Side-chain swaps in an antibody Fv against a DUF5629 protein

The surface that this antibody Fv covers on the DUF5629 domain-containing protein of the Pseudomonas syringae group takes in the end of a helix, several strands and their neighbouring loops. It mixes acidic side chains with aromatic and other nonpolar ones. All structures and binding effects described here are computed, not measured, and may be mistaken.

Target sequence: MTTTPTTLLAALEATTMLEIDGLHAWDFSLGDELNVECMDGRERKVWRFSKAQVDAATFDESLQSWVINDGNADHRIICLDAFTPSDEDDSAQD

Starting Fv: VH: EVQLQESGPGLVKPSQSLSLTCTVTGYSITSEHNWNWLRQLPGNKLEWMGYINFKGIIRYNPSLKRRISITRDTSKNQFFLQLNSVTTEDTATYYCARRKWGRAGAFDYWGQGTSVTVSS VL: DIQMTQTTSSLSASLGDRVTISCRASQDILSFLNWYQQKPDGTVKLLIYYAFQLQSGVPSRFSGSGSGTDYSLTISNLDQDDIATYFCQQNFLGPITFGGGTKLEIK

Predicted starting complex, target first:
């Protein structure tokens, strides 16, 4: 049983890498807005989400992904963790 | 300019604990990014050991997870490595490094490294 | 764990040459591959991230290429300052891992 963060914000703060709509983001930042940047071949694709949009995101249990709406369409975010921390019983972590 | 600097004893006896400090200047360790420990073993073997991120979330290399502890003191802008039960196989140059959050996990700033020898 | 292999441990070349350093991953890493330069004094510098993106302040004679499991760093117009050991590193899955390094010498 995997542990799922309760909010997209918590998942973003814990991850070092993410996918959006099946593309791996090589750059993302969480300031006033969530900015996500991917390369789709040679094309740069950028998504921007307000704090309110991030806060409204919901977790889809069946697809193990976050659904976030940009005002026009739904997008799927997977917060990839290069490590599997929730699978380990590691009491040394504070 | 962001700078990282390792400090600590250069000689540790087998079965004791190795303790190192990384002092960061020019950037707050609570603002962003992952704050990492790495080591270079003999033969150019670079090994990632673990990090503490800007929110205090900790991740360890599974190979070390029973012996390693990473902590921080945000008031001093420092983070720490403790490696328990050391052997001569832990003799290495130890680095602290910043890994950019969101930039493909690249280590964009490194300390100069500190040599630690484990010997009787 | 994803193993990173640099089969060439050392390489000797002349000033002005073009050299290519290879790196292979044990599985597809989707271009989550970085290159570092370690100078003889032990200082480490990021050169290339995400397989081919040049880090700010790095000369354009450095370039990265590859995909899937096979990646390369190319250094054109070799300069005396390029004497170093070069490491690849993946950040796709599991613990972060590095290649064994390729030492570049200028004859």
């Amino acid at each position: 049983m995997t542990t799922t963060p309760t909010t997209l914000l918590a998942a973003l703060e814990a991850t070092t890498m993410l996918e959006i709509d099946g593309l791996h983001a090589w750059d993302f930042s969480l300031g006033d807005e969530l900015n996500v940047e991917c390369m789709d071949g040679r094309e740069r694709k950028v998504w921007r989400f307000s704090k309110a949009q991030v806060d409204a995101a919901t977790f889809d249990e069946s697809l193990q992904s976050w659904v976030i709406n940009d005002g026009n369409a739904d997008h799927r975010i997977i917060c990839l963790d290069a490590f599997t921390p929730s699978d380990e019983d590691d009491s040394a972590q504070d | 300019e962001v700078q990282l600097q390792e400090s600590g004893p250069g000689l540790v006896k087998p079965s004791q604990s190795l303790s190192l400090t990384c002092t960061v200047t020019g950037y707050s360790i609570t603002s962003e990014h992952n704050w990492n420990w790495l080591r270079q073993l003999p033969g150019n073997k670079l090994e990632w050991m673990g990090y503490i991120n800007f929110k205090g979330i900790i991740r360890y290399n599974p190979s070390l997870k029973r012996r390693i502890s990473i902590t921080r003191d945000t008031s001093k802008n420092q983070f720490f490595l403790q490696l328990n039960s050391v052997t001569t196989e832990d003799t290495a140059t130890y680095y602290c490094a910043r890994r950019k959050w969101g930039r493909a996990g690249a280590f964009d700033y490194w300390g100069q490294g500190t040599s630690v020898t484990v010997s009787s | 764990d994803i193993q990173m292999t640099q089969t060439t441990s050392s390489l000797s070349a002349s000033l002005g040459d073009r050299v290519t350093i290879s790196c292979r991953a044990s599985q597809d890493i989707l271009s989550f591959l970085n290159w570092y330069q370690q100078k003889p004094d032990g200082t480490v510098k990021l050169l290339i991230y995400y397989a081919f993106q040049l880090q700010s302040g790095v000369p354009s004679r450095f370039s990265g290429s590859g995909s899937g499991t096979d990646y390369s760093l190319t250094i054109s117009n070799l300069d005396q300052d390029d004497i170093a050991t070069y490491f690849c590193q993946q950040n796709f899955l599991g613990p972060i891992t590095f290649g064994g390094g390729t030492k570049l010498e200028i004859k």

Numbering is sequential along each chain and follows no antibody scheme. Binder residues carry the prefix VH or VL, and residues without one belong to the target. Each mutant is built on and compared with the current lead, initially the starting Fv.

The first mutant combines VH Y51K, VH Y60H and VL L30A. VH Y51 grazes A14 and T16, VH Y60 has no lasting contact, and VL L30 rests on H24. Predicted binding is far weaker, and the swaps are dropped. No reliable model of the complex emerges, so contacts cannot explain the loss.

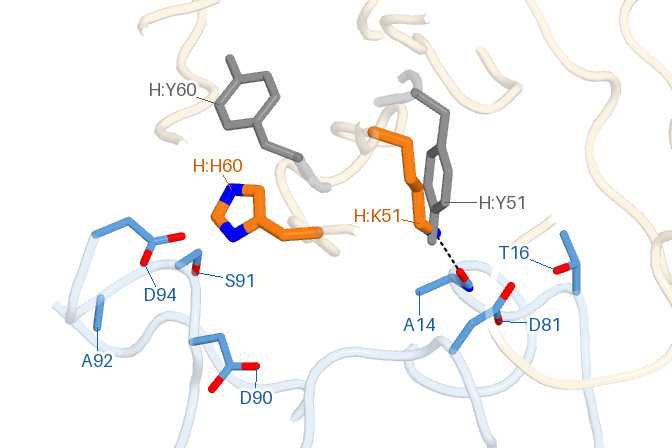
VH Y60H and VH Y51K (old side chains gray, new ones orange), with target residues in blue, including A14, T16 and D81. These views use one predicted model apiece and draw its polar contacts as dashes; some don't hold up in repeat predictions, and the text doesn't count them.

VL L30P and VL P95G replace the leucine on H24 and a proline lying against F83. This mutant is a better predicted binder and becomes the current lead. VL P30 only brushes H24, while VL G95 forms a backbone-to-backbone hydrogen bond with A82. Glycine has the flexibility and amide hydrogen that proline lacks, which may let the loop pair with the target's main chain.

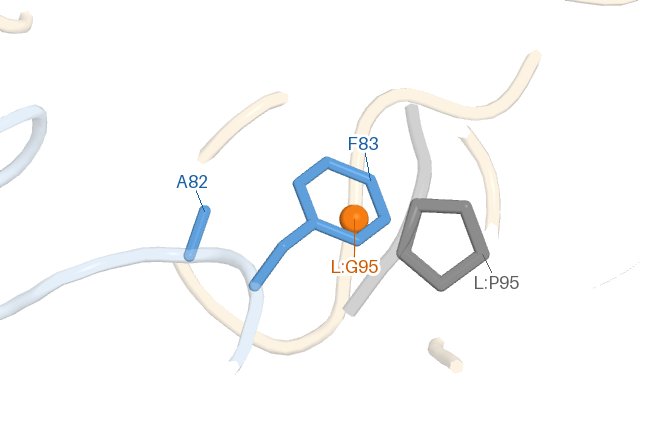
VL P95G with target A82 and F83.

The next mutant carries VH F54R, VH W101R and VL N91G. Of the old residues, only the tryptophan steadily engages the target, covering L12, F28, S29 and L30. Predicted binding is stronger, and all three swaps enter the current lead. Both arginines form salt bridges with E13, while VH K55 loses its own. VH R54 also hydrogen-bonds to the backbone of target L30, and VH R101 to that of L12 and E13 while leaning on F28. VL G91 just reaches M17. Positive charge around the acidic helix end is a plausible source of the gain, though no swap is tested alone.

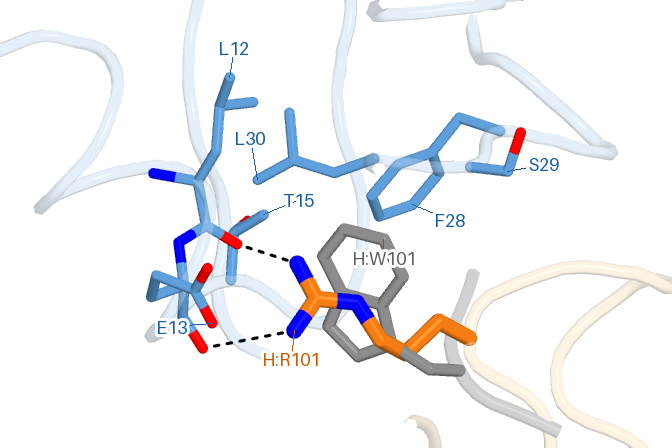
VH W101R with target L12, E13, T15, F28, S29 and L30.

VH G102Y, VL Y50W and VL I96Q alter a glycine that skims W26, D27 and F28, a tyrosine against W26 and M39, and an isoleucine on F83. The result is a far poorer predicted binder. The new tyrosine meets D27 and the tryptophan keeps its predecessor's partners, but the glutamine leaves F83. The Fv shifts, and VH R101 loses its salt bridge. Crowding at the glycine site or loss of nonpolar cover on F83 could be responsible.

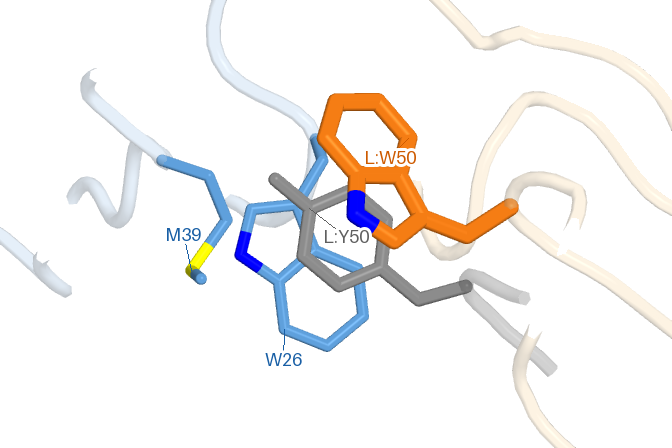
VL Y50W with target W26 and M39.

VH R54Y, VH K55R and VH R99L replace, respectively, the arginine bonded to E13 and L30, a lysine lying along E13 and an arginine grazing T16. Predicted binding is weaker. VH R55 gains a salt bridge to E13, but VH Y54 hardly reaches that residue, VH R101 loses its bridge, and VH R103 loses backbone bonds with W26 and D27. The new ion pair apparently cannot make up for the disrupted network.

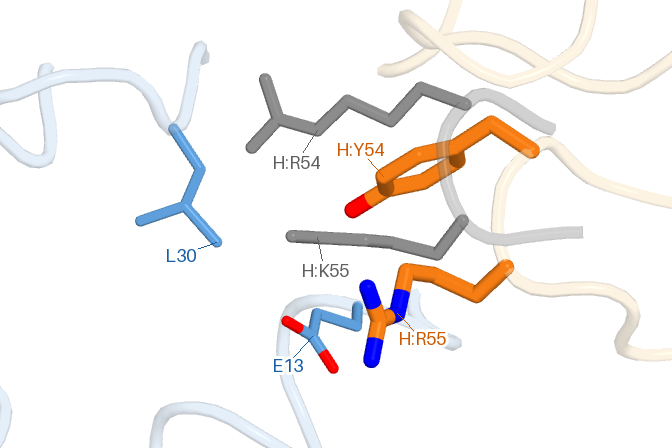
VH R54Y and VH K55R with target E13 and L30.

VH G102I and VL F92L change the glycine beside W26, D27 and F28 and a phenylalanine resting on H24. This is a much poorer predicted binder, and it cannot be placed on the target with confidence. A branched side chain may not fit so close to the strand, although there are no contacts to confirm this.

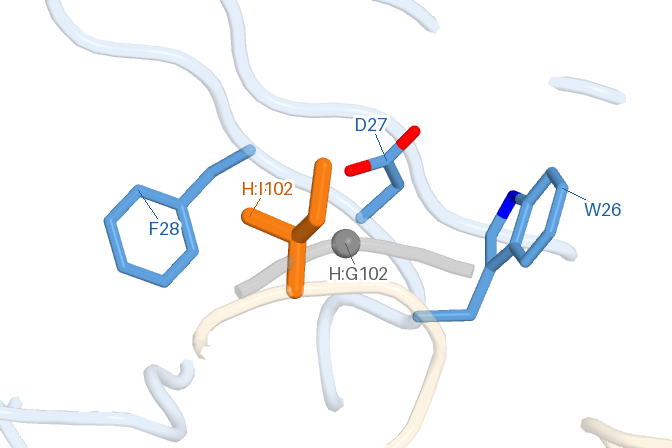
VH G102I with target W26, D27 and F28.

VL F32L and VL I96S shrink a ring that spans M17, H24, A25 and W26 and the isoleucine on F83. Predicted binding is much weaker. The leucine retains only M17 and H24, the serine makes no lasting contact, and the Fv moves, losing the backbone bond between VH A104 and W26. Reduced burial of the aromatic W26 and F83 is a likely cause.

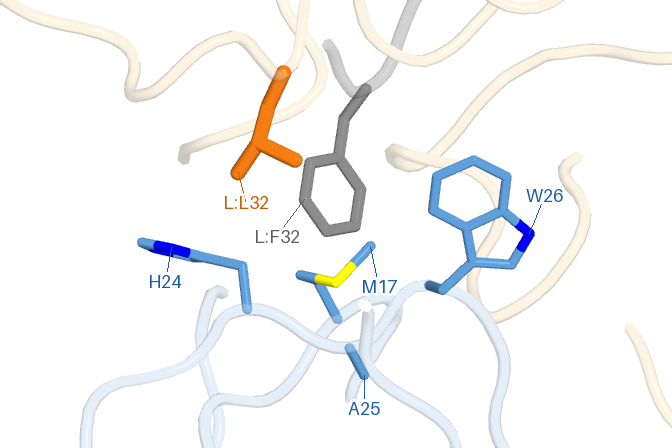
VL F32L with target M17, H24, A25 and W26.

VH R54F and VL G95P restore two starting residues, replacing the arginine bonded to E13 and L30 and the glycine bonded to A82. The reversion is a poorer predicted binder. Neither restored residue makes those bonds, and in the altered pose VH R59 loses its salt bridge to D81. This suggests that the polar contacts matter, without showing which site matters more.

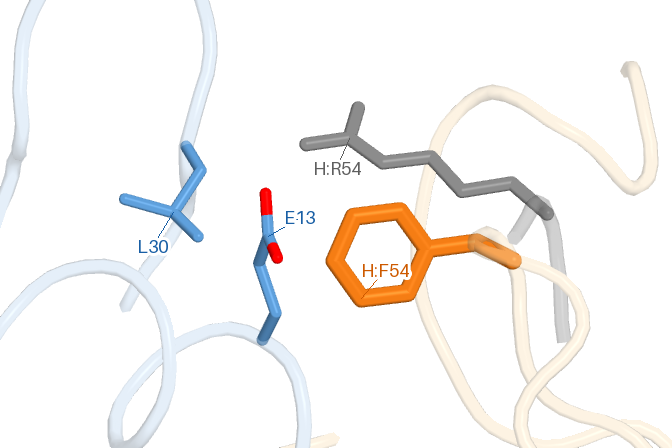
VH R54F with target E13 and L30.

VH E32F and VL Y50V replace a glutamate at the edge of target L30 and the tyrosine on W26 and M39. Predicted binding turns out far weaker. The phenylalanine gains packing against F28, S29 and L30, but the valine misses M39, and hydrogen bonds from VH R54 to L30 and from VH R103 to D27 disappear. The added nonpolar contact seems not to repay these losses.

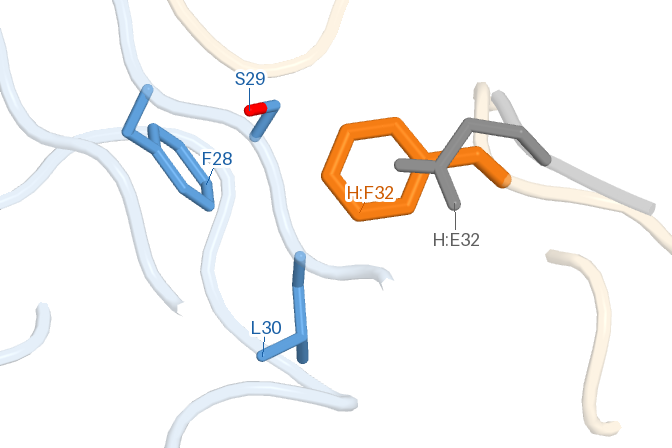
VH E32F with target F28, S29 and L30.

Another mutant combines VH R59N, VH R101L and VL G91T. VH R59 pairs with D81, VH R101 engages L12, E13 and F28, and VL G91 lies near M17. It is a far poorer predicted binder, with no dependable pose. Removing positive partners of both D81 and E13 is a reasonable, if unconfirmed, explanation.

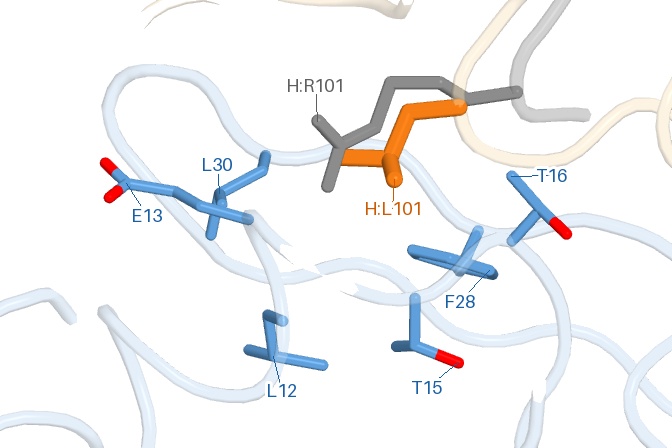
VH R101L with target residues including L12, E13 and F28.

VH K55L and VL G94F put nonpolar side chains in place of the lysine along E13 and a glycine brushing A82. Predicted binding is much weaker. Both sites keep similar contacts, but VH R54 loses its bond to L30 and VH R101 comes off F28. Lost charge or a strained VL loop may contribute, though the contacts hardly explain so large a drop.

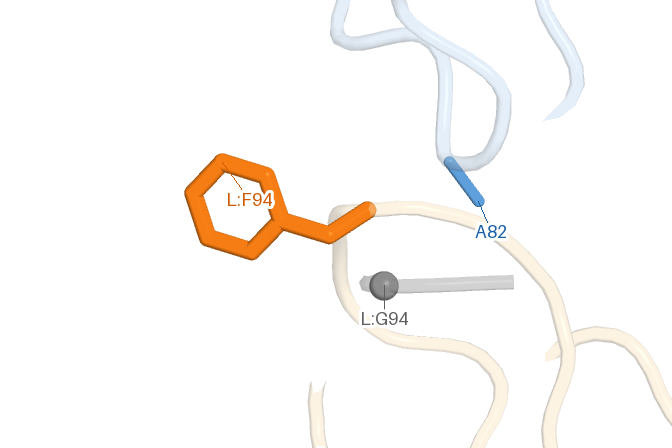
VL G94F with target A82.

Pairing VH K55R with VL Y50V changes the lysine on E13 and the tyrosine on W26 and M39. A far poorer predicted binder results. The arginine still lies on E13, but the valine again misses M39. W26 gains contact with VL Q53 while losing VL Y49 and its backbone bond to VH A104. Valine may be too small to maintain the packing around W26.

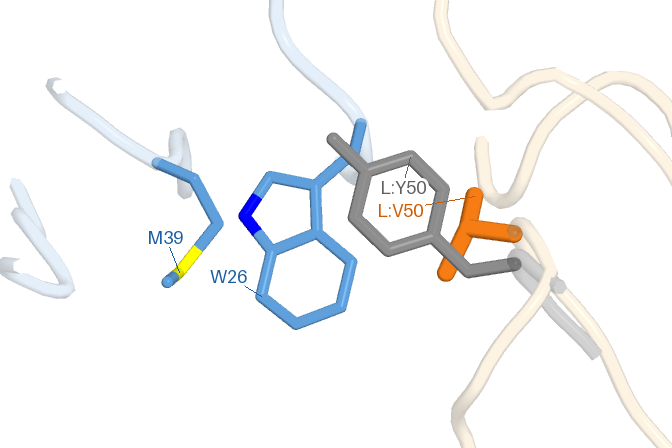
VL Y50V with target W26 and M39.

VH I57V, VL F92L and VL G95W alter residues that contact A14, H24 and the A82 backbone, respectively. Predicted binding is weaker. The valine falls short of A14, the leucine moves to M17 and L80, and the tryptophan lies on P85 without the A82 bond. The Fv settles differently and VH R101 loses its salt bridge, so the new packing probably comes at the expense of more useful contacts.

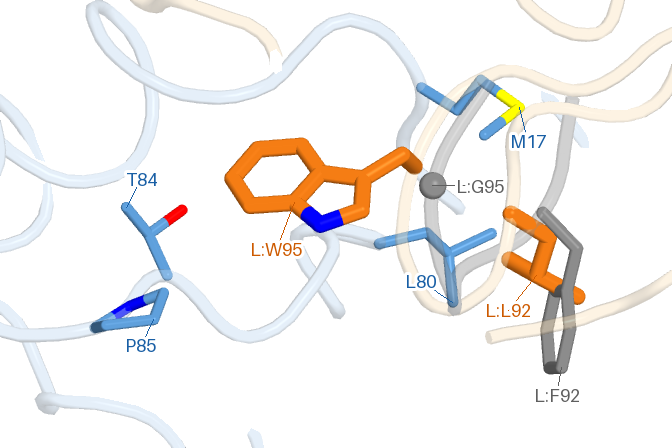
VL F92L and VL G95W with target M17, L80, T84 and P85, the old binder overlaid on the new pose.

VH E32D and VH K100H replace the glutamate grazing target L30 and a lysine with no stable target contact. Predicted binding is stronger, and this mutant becomes the current lead. The aspartate has no steady partner on the target and the histidine only skims D27, so direct contacts do not explain the gain. An effect on loop shape is possible.

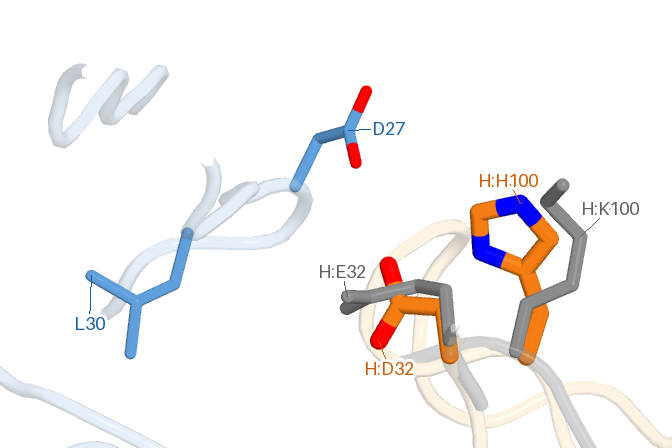
VH E32D and VH K100H with target D27 and L30.

VH Y51D and VH I58V change a tyrosine now resting on T16 and an isoleucine without a lasting contact. The mutant is a poorer predicted binder. Neither new residue engages the target, and neighbouring VH I57 loses A14. As with the earlier lysine, a charged group may be a poor substitute for the ring of VH Y51.

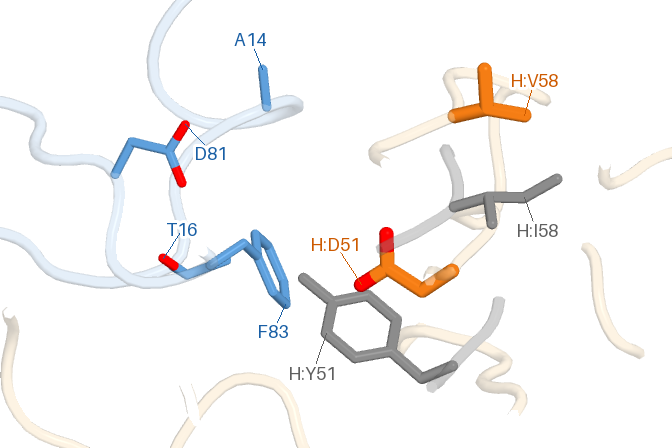
VH Y51D and VH I58V with target A14, T16, D81 and F83.

VH K55R and VL P30I replace the lysine on E13 and a proline that by now has no steady contact. Predicted binding is essentially unchanged, and the current lead stays. The arginine lies on E13 as the lysine does, and the isoleucine reaches H24 to no evident benefit. This apparent tolerance of VH R55 points to VL Y50V as the likelier liability in their earlier pairing.

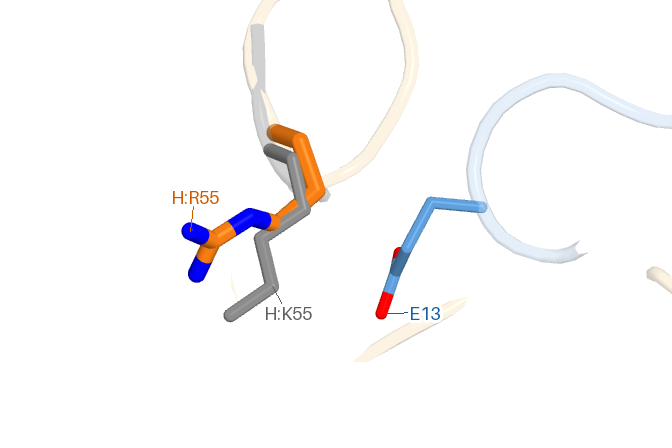
VH K55R with target E13.

The best design overall carries VH E32D, VH F54R, VH K100H, VH W101R, VL L30P, VL N91G and VL P95G. It is a far better predicted binder than the starting Fv, and its interface is modelled with moderate confidence.

Final Fv: VH: EVQLQESGPGLVKPSQSLSLTCTVTGYSITSDHNWNWLRQLPGNKLEWMGYINRKGIIRYNPSLKRRISITRDTSKNQFFLQLNSVTTEDTATYYCARRHRGRAGAFDYWGQGTSVTVSS VL: DIQMTQTTSSLSASLGDRVTISCRASQDIPSFLNWYQQKPDGTVKLLIYYAFQLQSGVPSRFSGSGSGTDYSLTISNLDQDDIATYFCQQGFLGGITFGGGTKLEIK

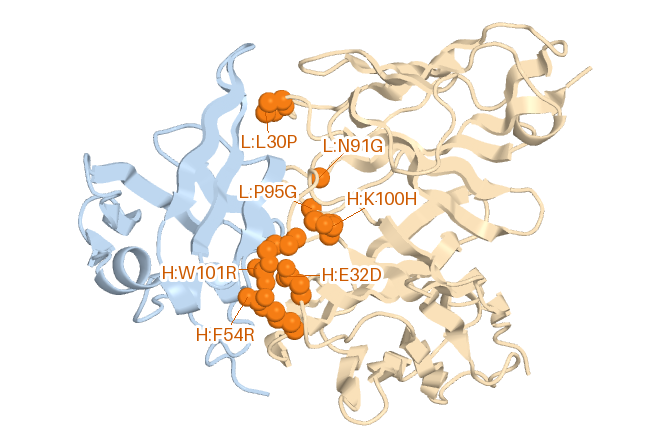
The whole final complex, with the target pale blue, the binder pale orange and side chains that differ from the start as orange spheres.

Because every mutant combines swaps, the preferences of single positions remain inferences. The predictions favor positive side chains facing the target's acids: VH R54 and VH R101 at E13, lysine or arginine at VH 55 beside them, and VH R59 at D81. They favor aromatic rings over the strands, with VL F32, VL Y49, VL Y50 and VL F92 covering M17, H24, W26 and M39, and VH Y51 on T16. F83 appears to suit nonpolar neighbours such as VL I96 and VH W48.

Where main chains approach each other, the predictions favor glycine, at VL 95 against A82 and at VH 102 next to the backbone bonds with W26. They disfavor bulk at those glycines, smaller side chains around W26, polar replacements for VL I96, charge at VH 51 and loss of positive charge near E13, even when a mutant gains new packing elsewhere.